Design review of a nanobody against a DUF1330 domain-containing protein

The surface that the binder covered on its target, a bacterial DUF1330 domain-containing protein, was built mainly around one helix and the loop that follows it. It was a mixed surface. A greasy patch of methionine and proline lay beside a lysine, then came a serine and a tyrosine, and acidic residues stood along one edge. A binder therefore had to offer nonpolar side chains in one place and charged or polar ones close by.

The target sequence, which may be one domain of a longer protein, was: MAFEMLIGIEVSDEQGYRQYREAMMPILKSYGGKFGYDFVVSEVLKSQTPEAINRVFTLIFPDEKTKEAFFTDAEYAKVKERHFKPSVSSVTRISEFTS

The binder was a nanobody of 116 residues, numbered here sequentially along the chain rather than by an antibody scheme. The starting design was: QVQLVESGGGLVQPRGSLRLSCAASGFTEEILAMSWYRQAPGKEREMVSTILLKPKRENYSDSVKGRFTISRDNAKNTVYLHMNSLKPEDTAVYYCNADVPGREPWGQGTQVTVSS

Here is the predicted structure of the unmutated complex.
């Protein structure tokens, strides 16, 4: 049973976010992770939270233990500080589920 | 033209060993990582092992830890998968994959069959 996260974010710097995706992808894949869906949001019609969302995606992991390991990886942490944090102004965790 | 070519597959007995090779050619971009995946009949393709190049680091799936070793010959742009203590469950087509900026090329695959 795979573990999947549905995430909305507000990208404030498209170039920096692209750099984040390029740098994080090899690390994500080394844990067996992948993206399932990846959308640019044209309009938010309803949201339970006040933060803006202009990108929505899912991340899929073999299990929750592997997801935890990825998000605590030291090299991922460096990539997040260098590229994600300056380029993303908010993160909304919409849902998590097993699939 | 970018190419990944796997070799070294074959038929092997349980508890046997095998070395797979993946030769990379035609890359003008910096390769960020190289990986081995496998796909058994009726199953999804799964990650087996990845070698990250900056920093240099190797990762393995839980099903192969302690039995398989990934390594790279930088001079030849070739990645190896040293498979030891092989089990029938390791039977699959093994694929090489590379991460380069903007692209994720795949090889054609090599069959590994573990049977008595």
């Amino acid at each position: 049973m795979a573990f999947e996260m549905l995430i909305g974010i507000e990208v404030s710097d498209e170039q920096g976010y692209r750099q984040y995706r390029e740098a994080m992808m090899p690390i994500l894949k080394s844990y067996g992770g992948k993206f399932g869906y990846d959308f640019v949001v044209s309009e938010v019609l309803k949201s339970q939270t006040p933060e803006a969302i202009n990108r929505v995606f899912t991340l899929i992991f073999p299990d929750e233990k592997t997801k935890e390991a990825f998000f605590t990886d030291a090299e991922y942490a460096k990539v997040k500080e260098r590229h994600f944090k300056p380029s993303v102004s908010s993160v909304t965790r919409i849902s998590e589920f097993t699939s | 033209q970018v190419q990944l070519v796997e070799s070294g597959g074959g038929l092997v007995q349980p508890r046997g060993s095998l070395r797979l090779s993946c030769a990379a050619s035609g890359f003008t971009e910096e390769i960020l990582a190289m990986s081995w995946y496998r796909q058994a009949p009726g199953k999804e393709r799964e990650m087996v092992s990845t070698i990250l190049l900056k920093p240099k680091r190797e990762n393995y799936s839980d099903s192969v830890k302690g039995r398989f070793t990934i390594s790279r010959d930088n001079a030849k742009n070739t990645v190896y998968l040293h498979m030891n203590s092989l089990k029938p469950e390791d039977t699959a087509v093994y694929y090489c994959n590379a991460d380069v900026p903007g692209r994720e090329p795949w090889g054609q695959g090599t069959q590994v069959t573990v049977s008595s």

Every structure and every outcome described here was computed, and none was measured in a laboratory.

In the starting design, the binder's L32 (CDR1) and L52 (CDR2) both rested against the target's P26. Across CDR2, T50 and N59 met S30, P55 lay against E75, and R57 formed a salt bridge with D73. From CDR3, D99 and E104 each formed a salt bridge with K29, and N97 hydrogen-bonded to the same lysine. The framework residues Y37 and M47 touched K29 and G32. Each mutant below was compared with the parent, meaning the best design up to that point.

The first mutant carried A33V, a substitution in CDR1. It scored below the parent, so A33 was kept. In the parent, the small A33 side chain made only marginal contact with the target's P26. Valine is larger and still nonpolar, which might have seemed suited to a proline, but the model gave no arrangement of this mutant firm enough to read contacts from. The contacts therefore left the drop unexplained.

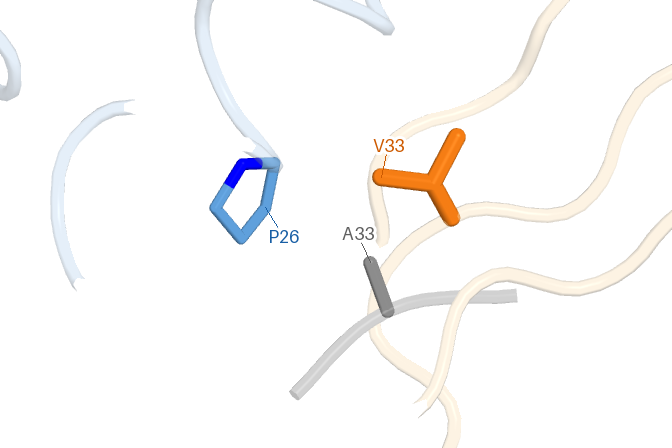
A33V, with the old side chain in gray, the new one in orange and the target's P26 in blue. Each close-up shows one of several predicted models, with close polar atoms joined by dashes; a bond that most other predictions lack is treated as absent in the text.

The next mutant carried N59R in CDR2. It scored above the parent, and R59 was carried forward. N59 had hydrogen-bonded to the target's S30 and lain against it. R59 hydrogen-bonded to the backbone of S30, kept touching that residue and also reached Y31. D99 lost its packing against K29 but kept its salt bridge. The likely reason for the gain was arginine's greater length, which let one side chain engage two target residues.

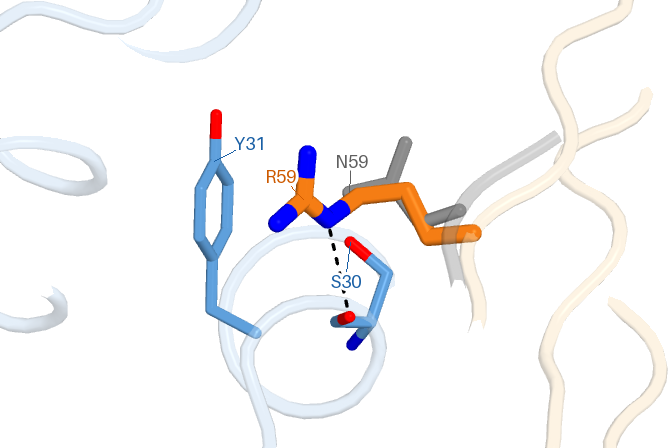
N59R, shown with the target's S30 and Y31.

L32F then exchanged one nonpolar CDR1 side chain for a bulkier, aromatic one. It was predicted to be severely damaging, and the parent kept L32. Leucine had sat against the target's P26. With phenylalanine in its place, no reliable binding arrangement emerged, so the new contacts were unknown. The larger ring may simply not have suited the space that leucine filled.

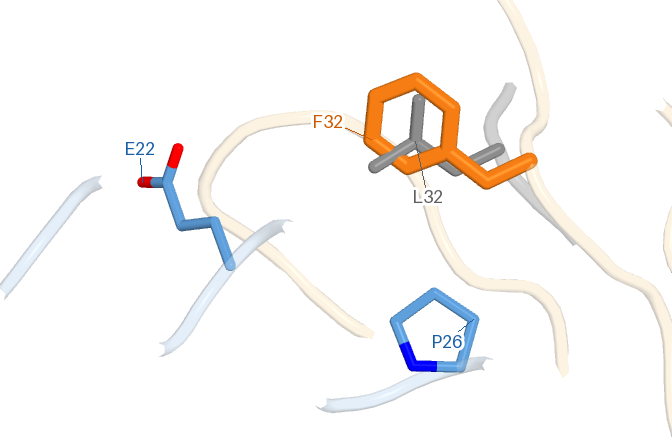
L32F, shown with the target's E22 and P26.

L52Y made a similar exchange in CDR2, swapping a leucine for a larger aromatic residue that also carries a hydroxyl group. It was predicted to bind far more weakly, and L52 stayed. In the parent, L52 had covered the target's P26. The model did not settle on a trustworthy pose for the mutant, so what Y52 would have touched could not be said. Its added bulk was one possible cause.

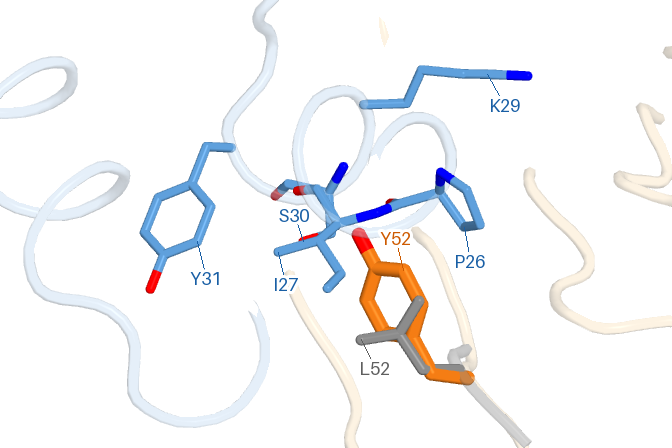
L52Y, with the mutant laid onto the earlier design's pose, near the target's P26, I27, K29, S30 and Y31.

In CDR3, D99Y replaced an acidic side chain with an aromatic one. It was predicted to be advantageous, and Y99 joined R59 in the parent. The change had a visible price: D99 had formed a salt bridge with the target's K29 while touching P26, and that charge pairing was gone. In return, Y99 spread over M25, P26 and K29. Elsewhere, Y37 gained a hydrogen bond to K29, while M47 lost its contact with S30 and the backbone of G102 lost its hydrogen bond to E22. The broad aromatic side chain probably suited this largely nonpolar patch better than a small charged one.

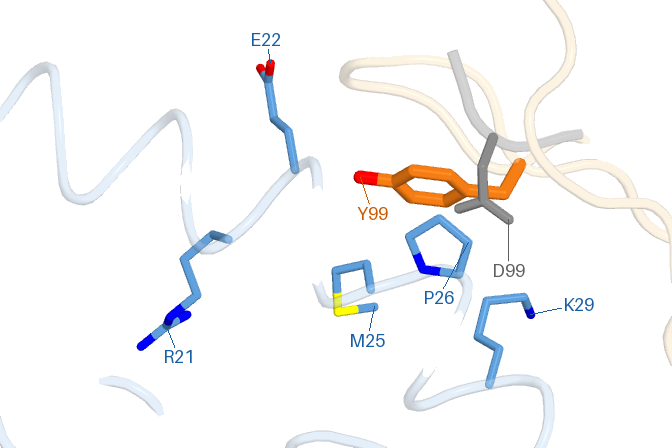
D99Y, shown with the target's R21, E22, M25, P26 and K29.

A33V was then tried again, now on a parent that carried R59 and Y99. This time it scored far above the parent, and V33 was carried forward. A33 had again made only slight contact with the target's P26, whereas V33 lay against both P26 and K29. The surroundings shifted too. T50 gained a hydrogen bond to the backbone of S30, while R59 gave up its own hydrogen bond and packing there. The binder's K65 also came close to the target's K65, a pairing of like charges that would not be expected to help. Valine's extra nonpolar surface probably contributed to the gain. The same substitution had failed in the starting design, so its value depended on its setting, but nothing showed whether R59, Y99 or both made the difference.

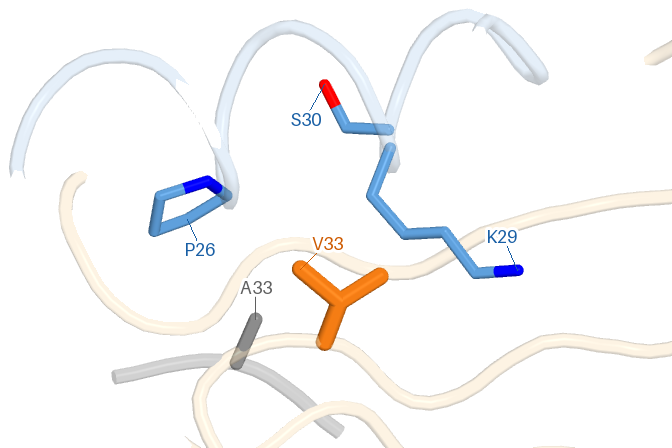
A33V on the parent carrying R59 and Y99, shown with the target's P26, K29 and S30.

T28V, also in CDR1, removed a hydroxyl group while keeping a side chain of similar size. It was predicted to be tolerated, with no meaningful change, and the parent kept T28. Neither T28 nor V28 held a lasting contact with the target, which fits the flat result.

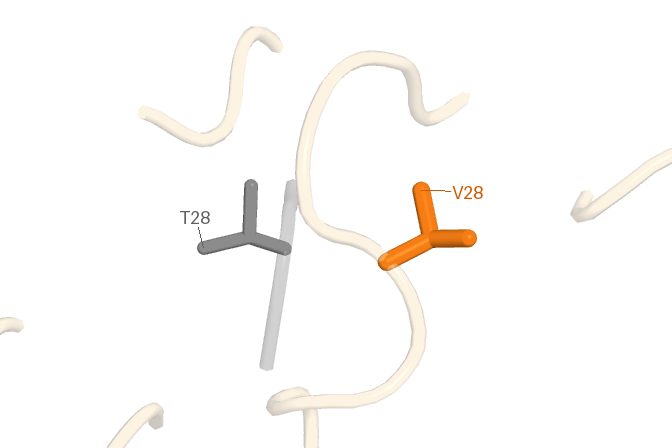
T28V, with the old binder laid onto the new pose and no target residue close enough to be drawn.

R103E reversed the charge of a CDR3 side chain. Computed binding neither rose nor fell appreciably, and R103 was retained. So drastic a change would be expected to matter at a charged contact, but neither R103 nor E103 made a stable one with the target. Being in CDR3 did not by itself make the position part of the interface.

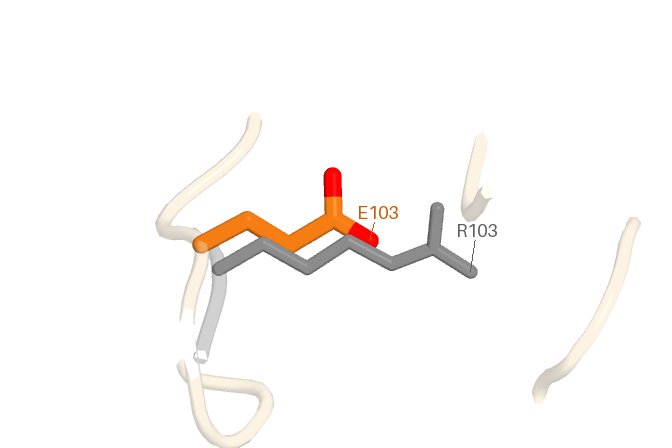
R103E, with no target residue close enough to be drawn.

E30G stripped a CDR1 position of its acidic side chain altogether. It scored level with the parent, which kept E30. As at positions 28 and 103, neither version had a dependable contact with the target, so there was little binding chemistry for the substitution to disturb.

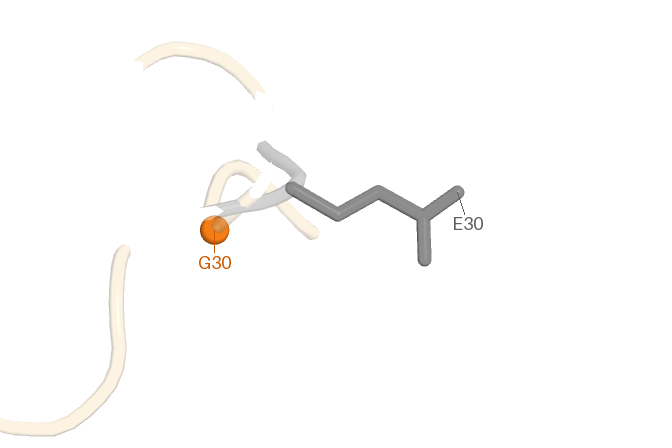
E30G, with no target residue close enough to be drawn.

R57N replaced a long, positively charged CDR2 side chain with a short, neutral one. It was predicted to bind more weakly, and R57 was kept. R57 had formed a salt bridge with the target's D73, while N57 had no persistent contact at all. The neighboring R59 partly stepped in, gaining a salt bridge with D73 and a hydrogen bond to Y31. That did not restore the score, which suggests that a positive charge at position 57 itself was worth having.

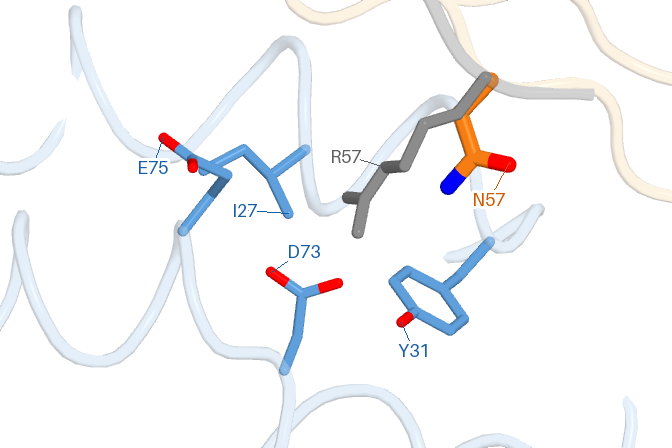
R57N, shown with the target's I27, Y31, D73 and E75.

E104N neutralized an acidic CDR3 side chain. It came out about even with the parent, and E104 remained. E104 had both lain against the target's K29 and formed a salt bridge with it; N104 offered a hydrogen bond to K29 instead. The hydrogen bond from N97 to K29 disappeared, but so did the close approach of the two K65 residues, one from each protein. These losses and gains may have roughly offset one another, since a polar partner for the lysine remained.

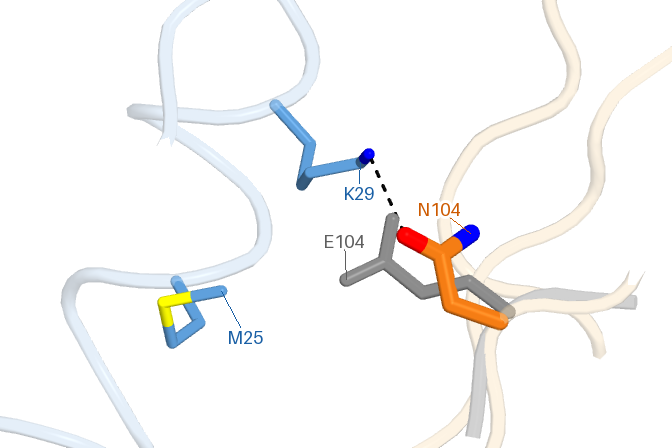
E104N, shown with the target's M25 and K29.

L52Y returned, now on the parent carrying R59, Y99 and V33. It was again predicted to be severely damaging, and L52 stayed. This time the contacts could be read. L52 had covered the target's P26 and S30; Y52 kept both and added I27. Against that, T50 lost its hydrogen bond to the backbone of S30. More contact had not meant a better score, and tyrosine's greater size may have disturbed its surroundings, although that one lost bond hardly accounts for so large a fall.

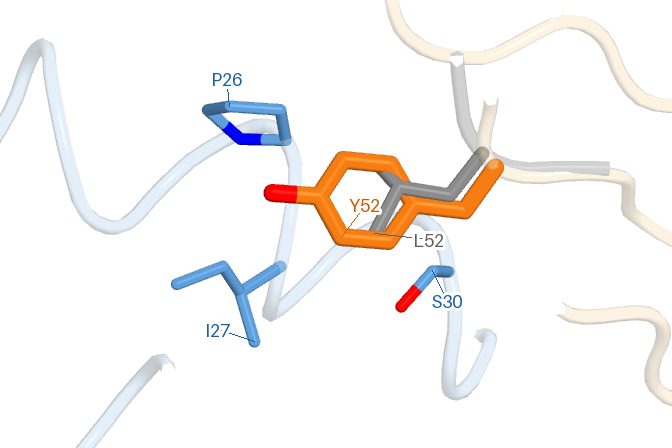
L52Y on the parent carrying V33, shown with the target's P26, I27 and S30.

R57Y put an uncharged aromatic residue where the CDR2 arginine had been. Computed binding went down sharply, and R57 was retained. The salt bridge to the target's D73 was lost, and Y57 did no more than graze that residue. T50 also lost its hydrogen bond to the backbone of S30, while the like-charged K65 pair moved apart. The missing positive charge opposite an aspartate was the most plausible reason for the drop.

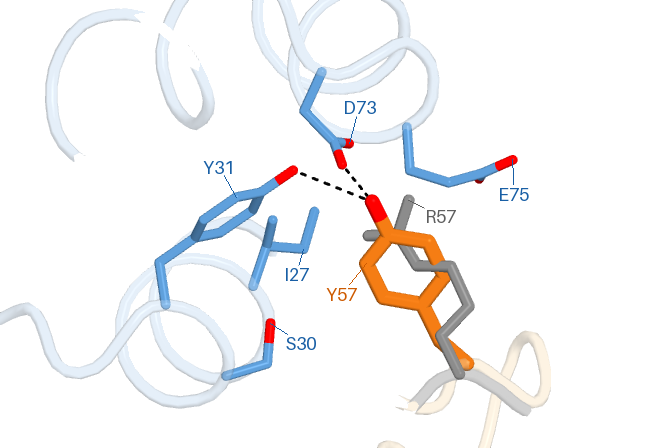
R57Y, shown with the target's I27, S30, Y31, D73 and E75.

L32V trimmed the CDR1 leucine to a slightly smaller nonpolar side chain. Despite the modest change, it scored far below the parent, which kept L32. V32 still rested against the target's P26, just as L32 had, and the only other recorded difference was that the two K65 residues no longer sat close together. The contacts did not explain the size of the loss. Valine's smaller size may have filled the space less well.

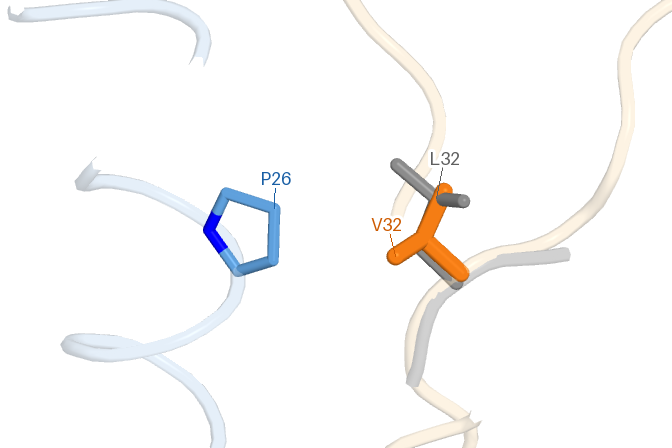
L32V, shown with the target's P26.

R59L replaced the arginine gained earlier in CDR2 with a nonpolar leucine. It was expected to reduce affinity greatly, and R59 was kept. Both R59 and L59 lay against the target's Y31, and V33 even gained contact with S30 in the mutant. The listed contacts therefore gave no clear cause. Loss of arginine's positive charge and polarity was a possible one.

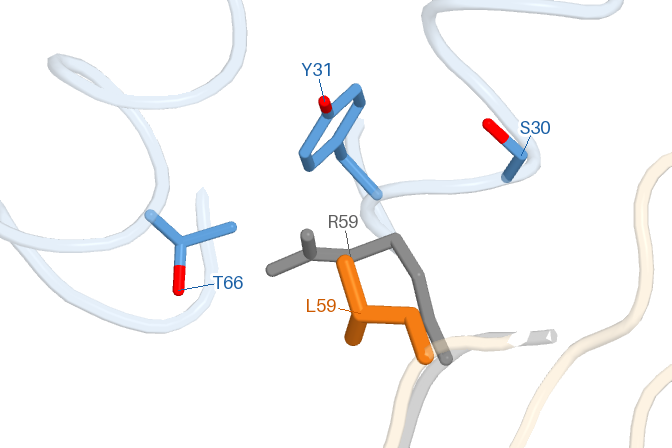
R59L, shown with the target's S30, Y31 and T66.

P55F introduced a large aromatic side chain at the CDR2 position facing the target's E75. Its score matched the parent's closely, and P55 stayed. Both P55 and F55 lay against E75. The added aromatic surface brought no predicted benefit, perhaps because an acidic residue offers it little nonpolar surface to cover.

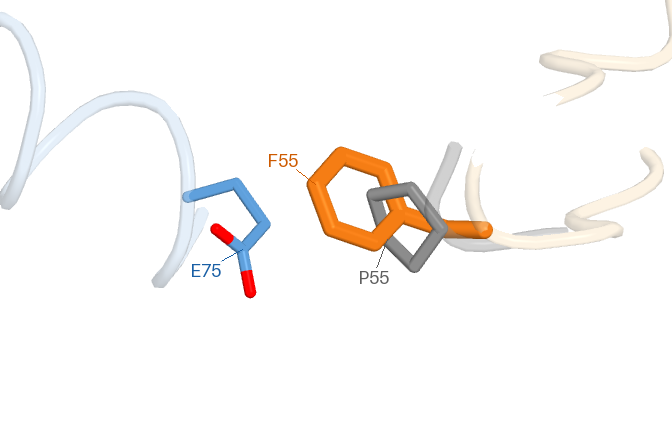
P55F, shown with the target's E75.

Y99E put an acidic side chain back at the CDR3 position that had begun as aspartate. It was predicted to bind far more weakly, and Y99 was retained. Y99 had covered the target's M25, P26 and K29; E99 still touched M25 and K29 but lost P26, and no salt bridge to K29 appeared. The two K65 residues also moved apart. Losing the aromatic surface over the nonpolar patch probably hurt.

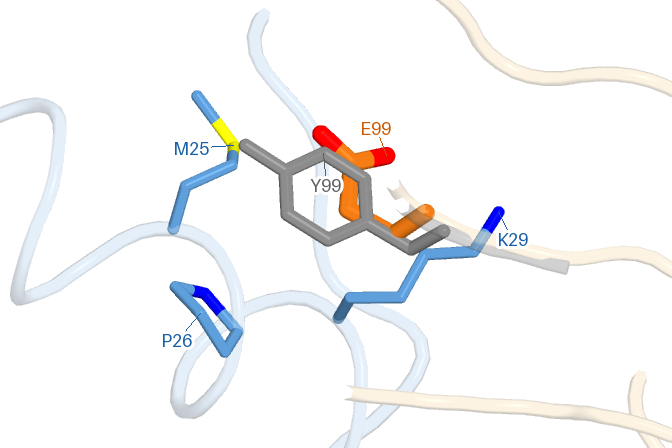
Y99E, shown with the target's M25, P26 and K29.

The best design overall was thus the parent carrying N59R, D99Y and A33V, and it scored far above the starting design. Its sequence was: QVQLVESGGGLVQPRGSLRLSCAASGFTEEILVMSWYRQAPGKEREMVSTILLKPKRERYSDSVKGRFTISRDNAKNTVYLHMNSLKPEDTAVYYCNAYVPGREPWGQGTQVTVSS

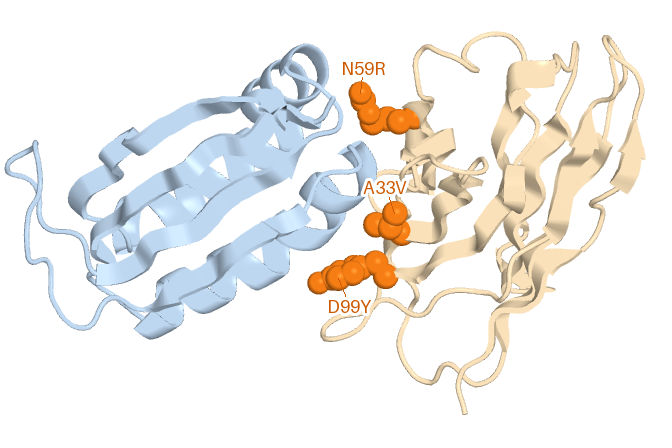
The whole final complex, with the target in pale blue, the binder in pale orange and the side chains that differ from the start as orange spheres.

The model was confident of this interface, though whether the design binds in reality remained unknown. For a binder on this surface, the predictions favored a nonpolar core around the target's P26. Leucine was the best choice tested at positions 32 and 52: both phenylalanine and valine cost a great deal at 32, as did tyrosine at 52 in two different parents. At position 99, a broad aromatic side chain over M25, P26 and K29 was favored over either acid tried. Valine at 33 was favored only once R59 and Y99 were in place, so it should be judged together with them.

Around this core, the predictions favored positive charge in CDR2. Arginine at 57, opposite D73, outscored both asparagine and tyrosine. Arginine at 59, beside S30 and Y31, outscored asparagine in the starting design and leucine in the later parent, although the contacts explained only the first of those results. K29 appeared to want a polar or acidic partner at 104, where glutamate and asparagine scored alike. Positions 28, 30 and 103 tolerated the single substitution tried at each, as did 55, so they looked like poor places to seek gains. What the predictions advised against was resizing the two leucines, removing the charge at 57, or giving up the aromatic residue at 99 for an acid.